A tryptophan stands out on one helical face of a response regulator transcription factor from Lentzea, in a patch that also holds leucines, serines and a few charged residues. This protein is the target for an 89-residue minibinder.

Target sequence: MISRVPTRVLRVALISSQPSLERGVAPIVRESPQLTWTGSAPDSDGAIHLCRADGPDVLLVDSATDPRWDMSLLLTSMFPNLVIVALLRRQSRNSVTAAWARLHGVQGLVGLNADASCLLAAIQSAVEIGHYVQPGITT

Starting binder: PESELEKILEEALKERRRLQRFVSRHVRRYPKSKNARRAFRLFFEIMRLFSTDFPDDEEKAIKYFKKYFEALKKLYKVLKKIIEGDEKQ

Computed backbone of the complex, before any changes:
Amino acid sequence: MISRVPTRVLRVALISSQPSLERGVAPIVRESPQLTWTGSAPDSDGAIHLCRADGPDVLLVDSATDPRWDMSLLLTSMFPNLVIVALLRRQSRNSVTAAWARLHGVQGLVGLNADASCLLAAIQSAVEIGHYVQPGITT
Amino acid sequence: PESELEKILEEALKERRRLQRFVSRHVRRYPKSKNARRAFRLFFEIMRLFSTDFPDDEEKAIKYFKKYFEALKKLYKVLKKIIEGDEKQ
């Protein structure tokens, strides 16, 4: 089955205290005709400001910036339509880890070393299906 | 086939989303309400407490999520009481 054109362009932002991560992620988002880049913030206060007005549909969250997912839980509680995709650094991966992330409101899990196509698939699947876990995270 | 962990997790997440929507909607409707802020803070603190002792194996996780699900039902009743005055008008 061929993919249909999405009904609307999804707004994507990043939460990370590492400027180099934004420099790597923003171009990938900008190259997709189905997505648009709406900015970044380094912490939870900035994330709340990003989400209040015409906020993002999808928030990419650097796991180093939100190591316990407390910010993700807060944001999805404040903005219940927000979709969060976590960018995981070198961490143990298994079914309990995936369950824990879902408990905090995280809908997508992808590694920072994932290529552009994997990141884009994670964003689309988290929005369309409500769940995405990169292959290998639960094995 | 859906595992027991997946089954109880889905039930718990459904109830958590219900509480999350309930509190979020109330805070948006009554942004200046002290009761709304108290309810949101309690919801967040309880969710955070459940997340800090997450078990490391599947059998323990199932037992944990069953307790979590029952706690969510009790929390919903408490949250309703806290915001009751905001909706009397």
């Amino acid at each position: 089955m061929i993919s249909r054109v999405p009904t609307r362009v999804l707004r994507v932002a990043l939460i990370s205290s590492q400027p180099s991560l934004e420099r790597g992620v923003a171009p990938i988002v900008r190259e997709s005709p189905q997505l648009t880049w709406t900015g970044s913030a380094p912490d939870s206060d900035g994330a709340i400001h990003l989400c209040r007005a015409d906020g993002p549909d999808v928030l990419l969250v650097d796991s180093a910036t939100d190591p316990r997912w407390d910010m993700s839980l807060l944001l999805t509680s404040m903005f219940p339509n927000l979709v969060i995709v976590a960018l995981l650094r070198r961490q143990s991966r298994n079914s309990v880890t995936a369950a824990w992330a879902r408990l905090h409101g995280v809908q997508g899990l992808v590694g920072l070393n994932a290529d552009a196509s994997c990141l884009l698939a994670a964003i689309q699947s988290a929005v369309e299906i409500g769940h995405y876990v990169q292959p290998g995270i639960t094995t | 086939p859906e595992s027991e962990l997946e089954k109880i997790l889905e039930e718990a997440l459904k109830e958590r989303r219900r509480l999350q929507r309930f509190v979020s909607r109330h805070v948006r409707r009554y942004p200046k309400s002290k009761n709304a802020r108290r309810a949101f803070r309690l919801f967040f603190e309880i969710m955070r407490l459940f997340s800090t002792d997450f078990p490391d194996d599947e059998e323990k996780a199932i037992k944990y999520f069953k307790k979590y699900f029952e706690a969510l039902k009790k929390l919903y009743k408490v949250l309703k009481k806290i915001i009751e005055g905001d909706e009397k008008q």

All structures and outcomes here are computed predictions, untested by experiment. Each mutant carries swaps in the binder and is compared with the current lead, the best design so far. At first that is the starting binder, which has no reliable placement on the target.

## Mutant 1: positions 44 and 51

With p.Phe44Tyr + p.Ser51Gln, both in helix 2, the design ranks about the same. Tyr44 lies against target Leu73 and Leu74, while Gln51 hydrogen-bonds to target Arg68, Asp70 and His104. Plausible contacts alone do not make a better design, and neither swap is kept.

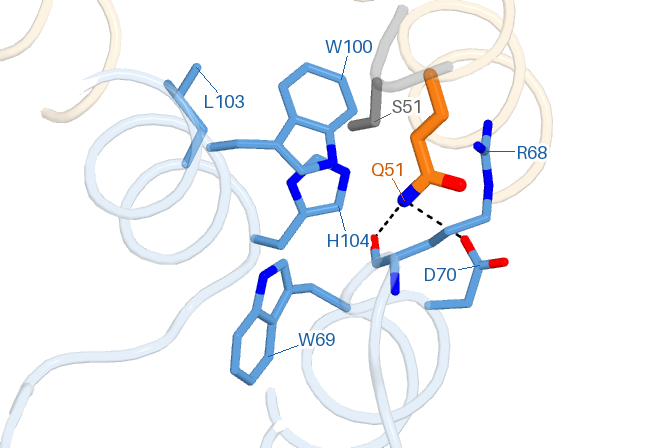
The p.Ser51Gln swap (old side chain gray, new orange), with target residues including Arg68, Asp70, Trp100 and His104 in blue. The close-ups each come from a single predicted structure, whose polar contacts are dashed; the text follows the consensus of the predictions, so the two can differ.

## Mutant 2: position 41

The helix 2 swap p.Arg41Leu leaves the ranking essentially unchanged. Trading a charge for a hydrophobic side chain still gives no dependable placement, so Arg41 stays.

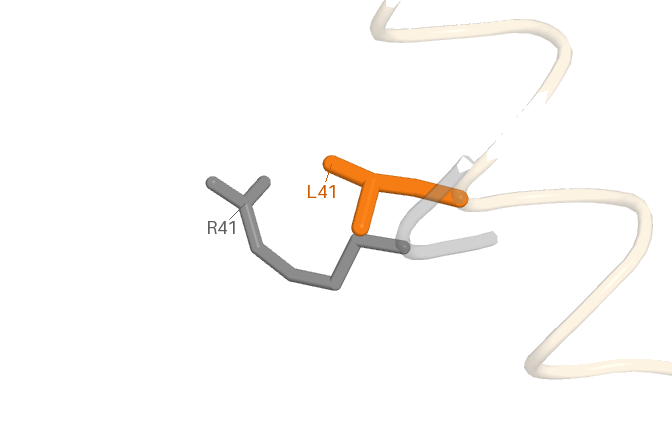
The p.Arg41Leu swap, with no target residue near enough to draw.

## Mutant 3: positions 10 and 16

In helix 1, p.Glu10Phe + p.Arg16Tyr gives a poorer predicted binder. Two charged residues become aromatic, but the placement remains uncertain and contacts cannot explain the decline. Both swaps are dropped.

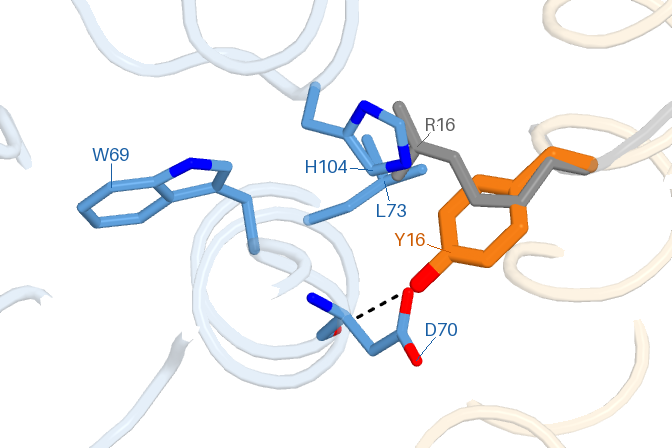
The p.Arg16Tyr swap near target Trp69, Asp70, Leu73 and His104, with the old binder overlaid on the new pose.

## Mutant 4: positions 13 and 54

The pair p.Leu13Tyr + p.Phe54Leu ranks roughly level with the current lead. Tyr13 in helix 1 meets target Arg102, and Leu54 in a loop meets target Trp100. Their separate effects are unresolved, and the pair is set aside.

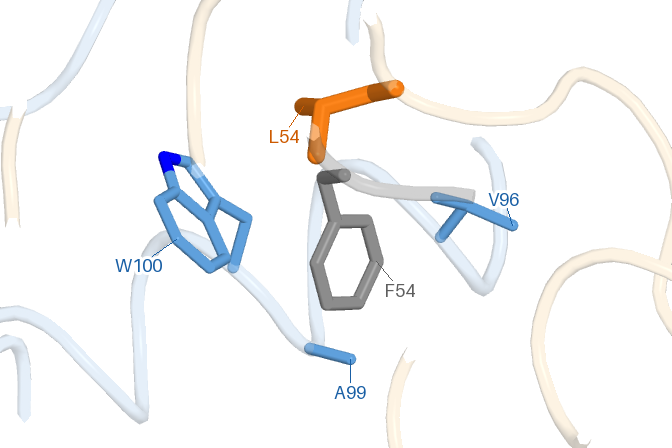
The p.Phe54Leu swap beside target Val96, Ala99 and Trp100.

## Mutant 5: positions 16 and 44

Combining p.Arg16Thr + p.Phe44Met gives a far better predicted binder. Where no placement was reliable before, Thr16 now rests on target Leu103, and Met44 on target Leu73 and Leu74. Compact threonine and flexible methionine plausibly fit these leucines well, though this mutant cannot divide the credit. It becomes the current lead.

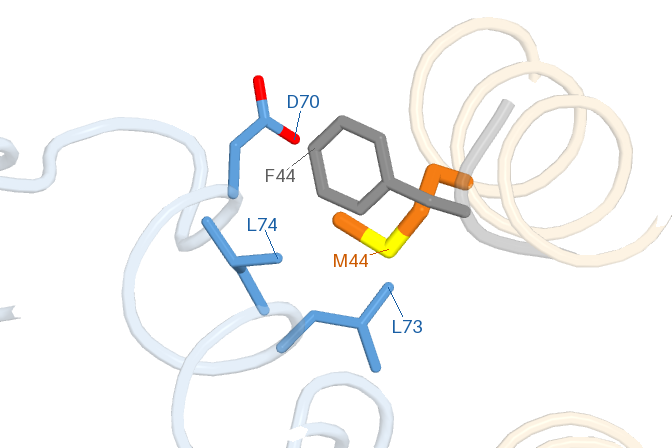
The p.Phe44Met swap beside target Asp70, Leu73 and Leu74.

## Mutant 6: position 24

With p.Ser24His in helix 1, the design ranks far worse. Histidine keeps serine's hydrogen bond to the backbone of target Ser77 but leans against target Pro80 instead. Binder Gln20 loses its bond to the target Leu73 backbone, and binder Arg48 its salt bridge with target Asp70. The bulkier ring may push the binder out of position, and Ser24 stays.

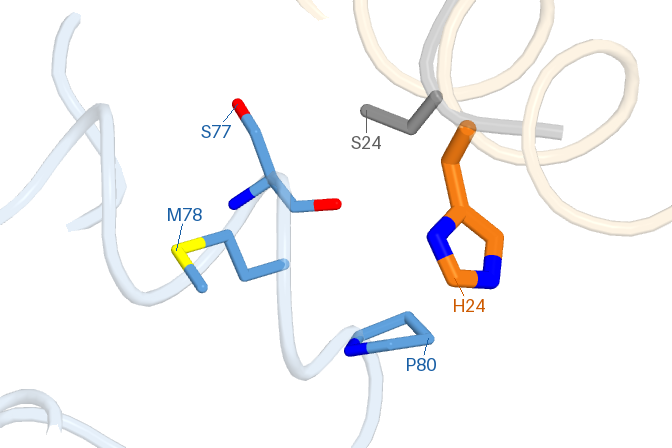
The p.Ser24His swap near target Ser77, Met78 and Pro80.

## Mutant 7: position 5

Early in helix 1, p.Leu5Phe makes a better predicted binder. Leucine had no lasting contact, whereas phenylalanine reaches target Ser95 and Val96, probably extending the buried surface. Hydrogen bonds also appear from binder Arg28 to the target Ser77 backbone and from binder Glu58 to target Ser95. Phe5 joins the current lead.

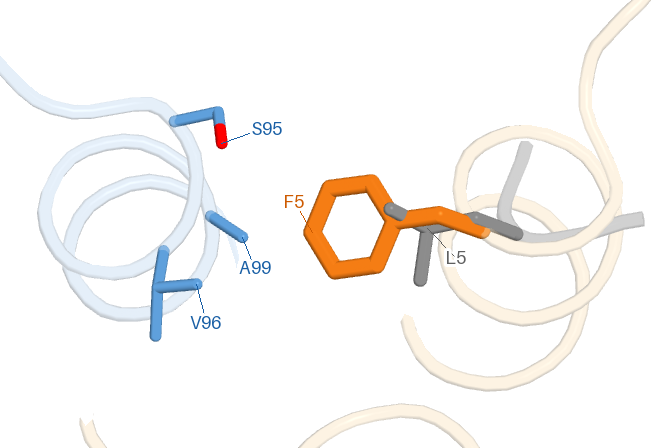
The p.Leu5Phe swap beside target Ser95, Val96 and Ala99.

## Mutant 8: positions 5 and 16

The mutant p.Phe5His + p.Thr16Val ranks far worse and is discarded. His5 gives up the contacts with target Ser95 and Val96, while Val16 sits against target Leu103, which threonine only grazed. The more polar ring is a likely cause, but the swaps are not separated.

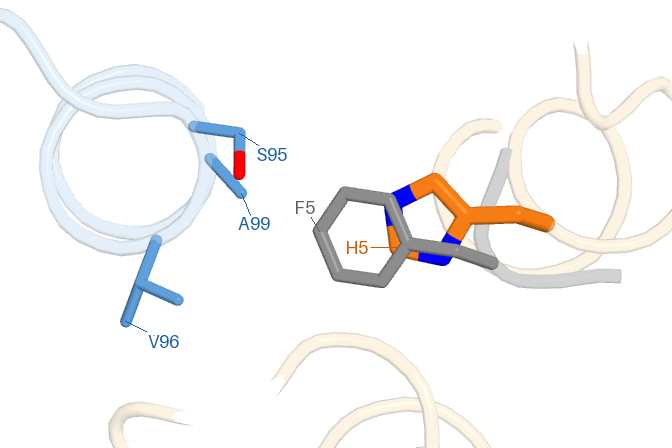
The p.Phe5His swap near target Ser95, Val96 and Ala99.

## Mutant 9: position 54

The ranking hardly moves with p.Phe54Gln. Phenylalanine touched target Val96 and Trp100; glutamine keeps only Trp100 but adds a hydrogen bond to it. The polar gain may offset the lost nonpolar contact, and the current lead stands.

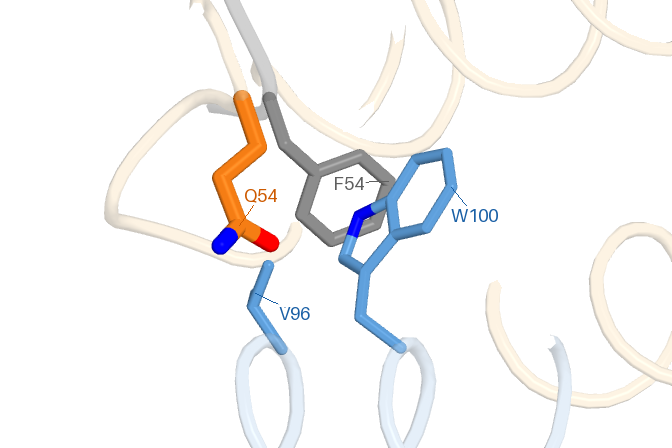
The p.Phe54Gln swap beside target Val96 and Trp100.

## Mutant 10: position 48

In helix 2, p.Arg48Met yields a comparable predicted binder and is not kept. Both side chains lie against target Asp70, suggesting that the positive charge is dispensable. Contacts with target Leu73 and Ser77 lapse elsewhere, while binder Arg17 gains a bond to the target Arg102 backbone.

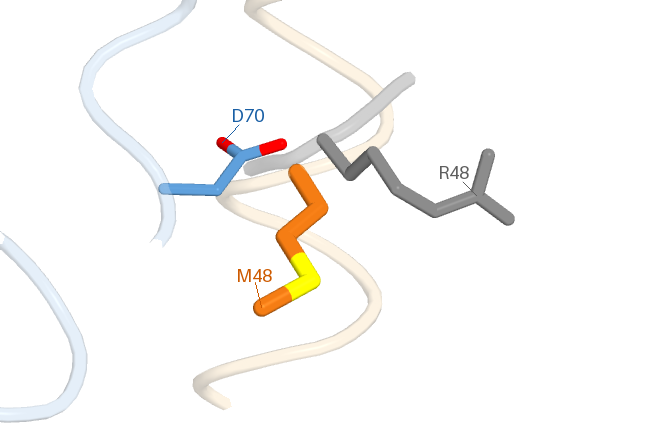
The p.Arg48Met swap next to target Asp70.

## Mutant 11: position 9

After p.Leu9Val in helix 1, the design ranks much as before. The shorter side chain still meets target Ala99 but no longer target Leu103. A new contact between binder Phe65 and target Ala99 may compensate. Leu9 stays.

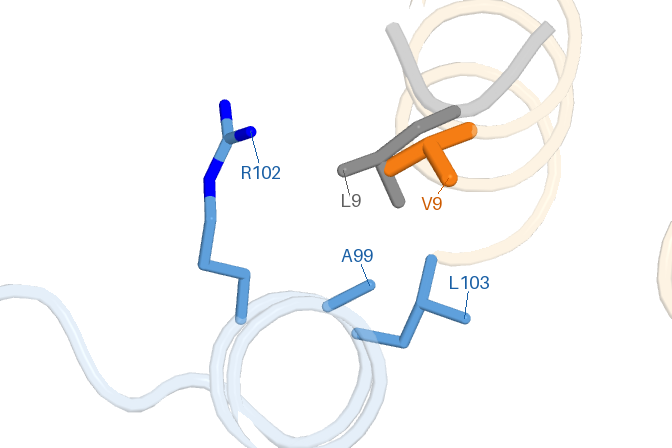
The p.Leu9Val swap near target Ala99, Arg102 and Leu103.

## Mutant 12: position 17

The helix 1 swap p.Arg17Asn ranks neither better nor worse. Arginine only brushed target Arg102 and Gly105, and asparagine makes no stable contact, so little seems at stake. Arg17 remains.

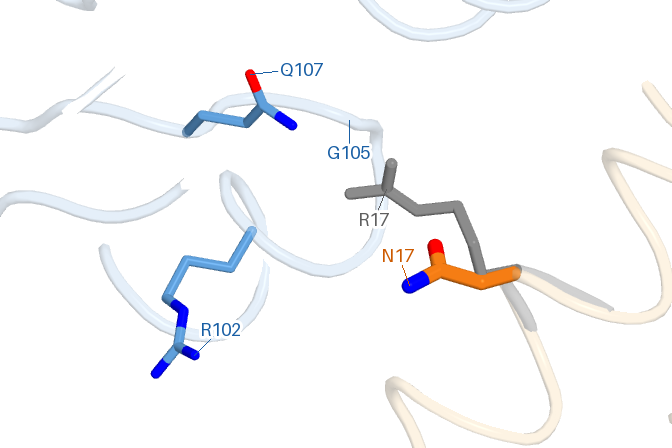
The p.Arg17Asn swap near target Arg102, Gly105 and Gln107.

## Mutant 13: position 44

With p.Met44Val, the design is a poorer predicted binder. Methionine spans target Leu73 and Leu74, but valine reaches only Leu74. Despite gains elsewhere, binder Gln20, Ser24 and Arg28 lose contacts with target Leu73 or Ser77. Valine's shorter reach probably matters, and Met44 is retained.

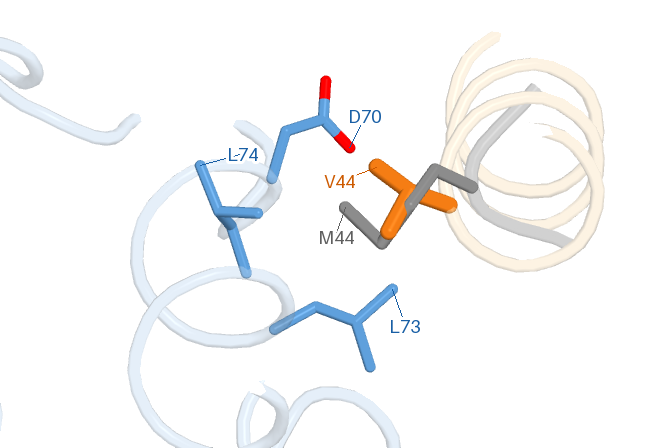
The p.Met44Val swap beside target Asp70, Leu73 and Leu74.

## Mutant 14: positions 5 and 13

Together, p.Phe5Tyr + p.Leu13Met rank far worse. Tyr5 trades close contact with target Ser95 and Val96 for a hydrogen bond to the Ser95 backbone. Met13 keeps leucine's partners, target Arg102 and Leu103, but binder Glu10 loses its salt bridge to that arginine. Either swap could be responsible, and neither is kept.

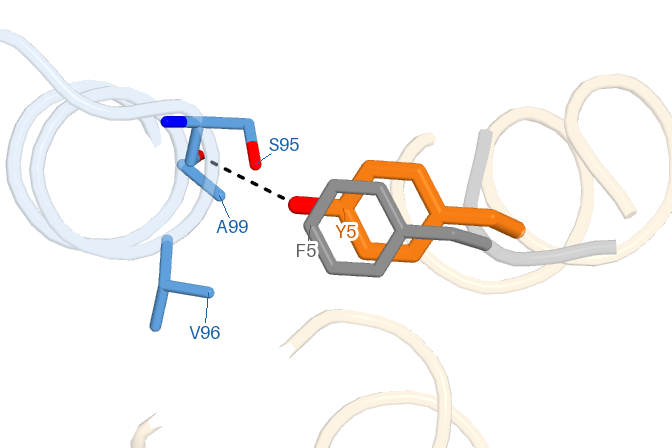
The p.Phe5Tyr swap near target Ser95, Val96 and Ala99.

## Mutant 15: position 54

On its own, p.Phe54Leu ranks better and becomes the current lead. Leucine touches target Val96 and Trp100, as phenylalanine did. Its smaller size may let neighbours settle closer: binder Ser51 now hydrogen-bonds to target Trp100, and binder Glu58 and Phe65 meet target Ser95 and Ala99, respectively. The same swap brought no gain in mutant 4, so its value seems to depend on the surrounding sequence.

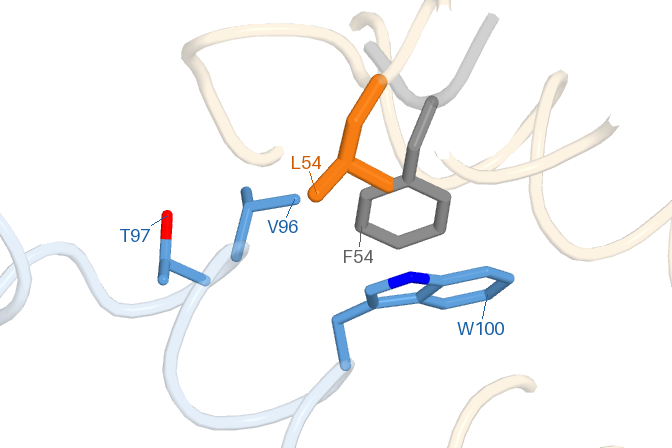
The p.Phe54Leu swap beside target Val96, Thr97 and Trp100.

## Mutant 16: position 16

Restoring the starting residue with p.Thr16Arg gives a poorer predicted binder. Arginine still touches target Leu103 and adds hydrogen bonds to the backbone of target Arg102 and Leu103, yet binder Arg28 loses its bond to target Ser77. Accommodating a long, charged side chain may cost more than the new bonds repay. Thr16 stays.

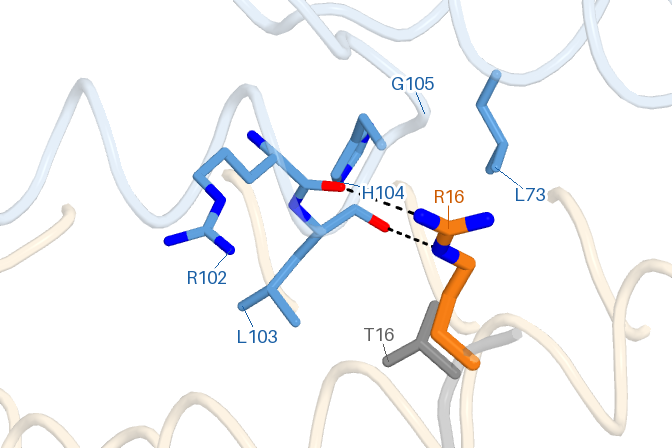
The p.Thr16Arg swap near target Leu73, Arg102, Leu103 and His104.

## Mutant 17: position 51

The swap p.Ser51Trp ranks far worse. Serine nestles against target Arg68 and Trp100, hydrogen-bonding to the latter; with tryptophan, the binder can no longer be placed reliably. There is probably no room for so large a ring, and Ser51 remains.

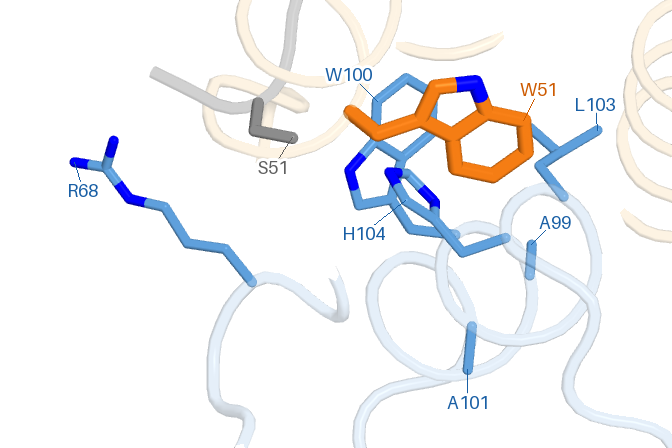
The p.Ser51Trp mutant overlaid on the earlier design's pose, near target Arg68, Trp100, Leu103 and His104.

## Mutant 18: positions 16 and 54

With p.Thr16Arg + p.Leu54Gln, the design is a far poorer predicted binder. Arg16 bonds to the backbone of target Leu103 and His104, while Gln54 leaves target Val96 and bonds to target Thr97. Binder Gln20 loses its bonds to target Leu73 and Thr76. The drop exceeds that for Arg16 alone, suggesting that losing Leu54 adds a cost. Both swaps are dropped.

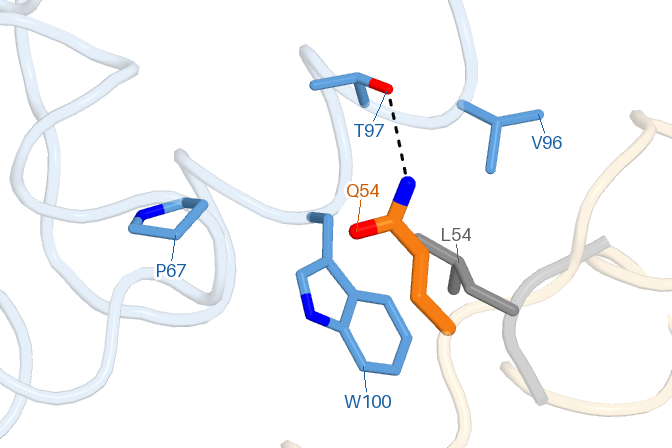
The p.Leu54Gln swap near target Pro67, Val96, Thr97 and Trp100.

## Mutant 19: position 52

In helix 2, p.Thr52Asn ranks about even with the current lead. A glancing contact with target Arg68 becomes a hydrogen bond, perhaps worth little in competition with water. The swap is not adopted.

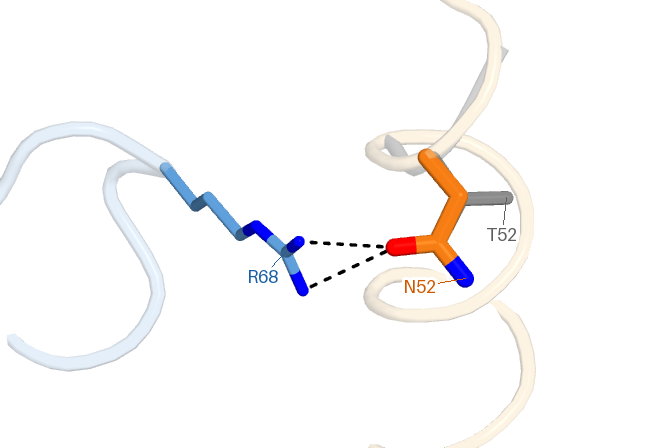
The p.Thr52Asn swap next to target Arg68.

## What this target wants

The best design overall is mutant 15, carrying p.Leu5Phe + p.Arg16Thr + p.Phe44Met + p.Phe54Leu. It ranks far better than the start, and its interface is predicted with confidence.

Final binder: PESEFEKILEEALKETRRLQRFVSRHVRRYPKSKNARRAFRLFMEIMRLFSTDLPDDEEKAIKYFKKYFEALKKLYKVLKKIIEGDEKQ

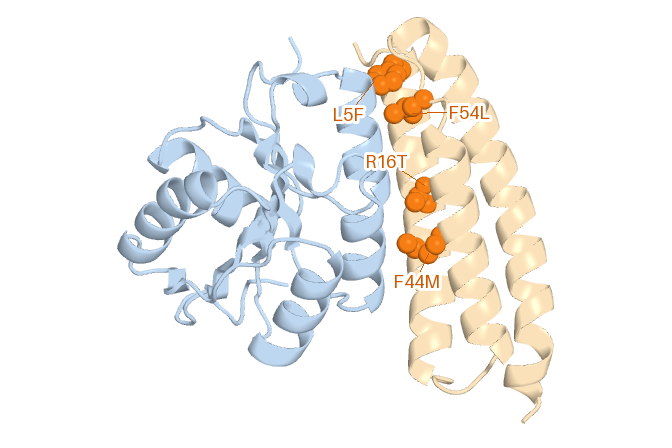
The final complex, with the target pale blue, the binder pale orange and side chains that differ from the start as orange spheres.

The predictions favor nonpolar cover for two target patches. Around target Val96, Ala99, Trp100 and Leu103, they favor phenylalanine at binder position 5, leucine at 54 and compact threonine at 16, supported by binder Leu9, Leu13, Phe50, Phe65 and Tyr68. At target Leu73 and Leu74, they favor a flexible side chain that reaches both, as binder Met44 does alongside Phe40, Phe43 and Met47.

Polar contacts complete the modelled interface: binder Gln20 and Arg28 bond to target Ser77, and binder Glu10 and Arg48 pair with target Arg102 and Asp70, respectively, although the charge at 48 appears optional. The predictions favor keeping the small serines at binder positions 24 and 51 and avoiding bulky rings there. They also disfavor valine at 44, arginine at 16 and, less certainly, polar rings at 5, and they give little reason to trade a snug nonpolar fit for extra hydrogen bonds.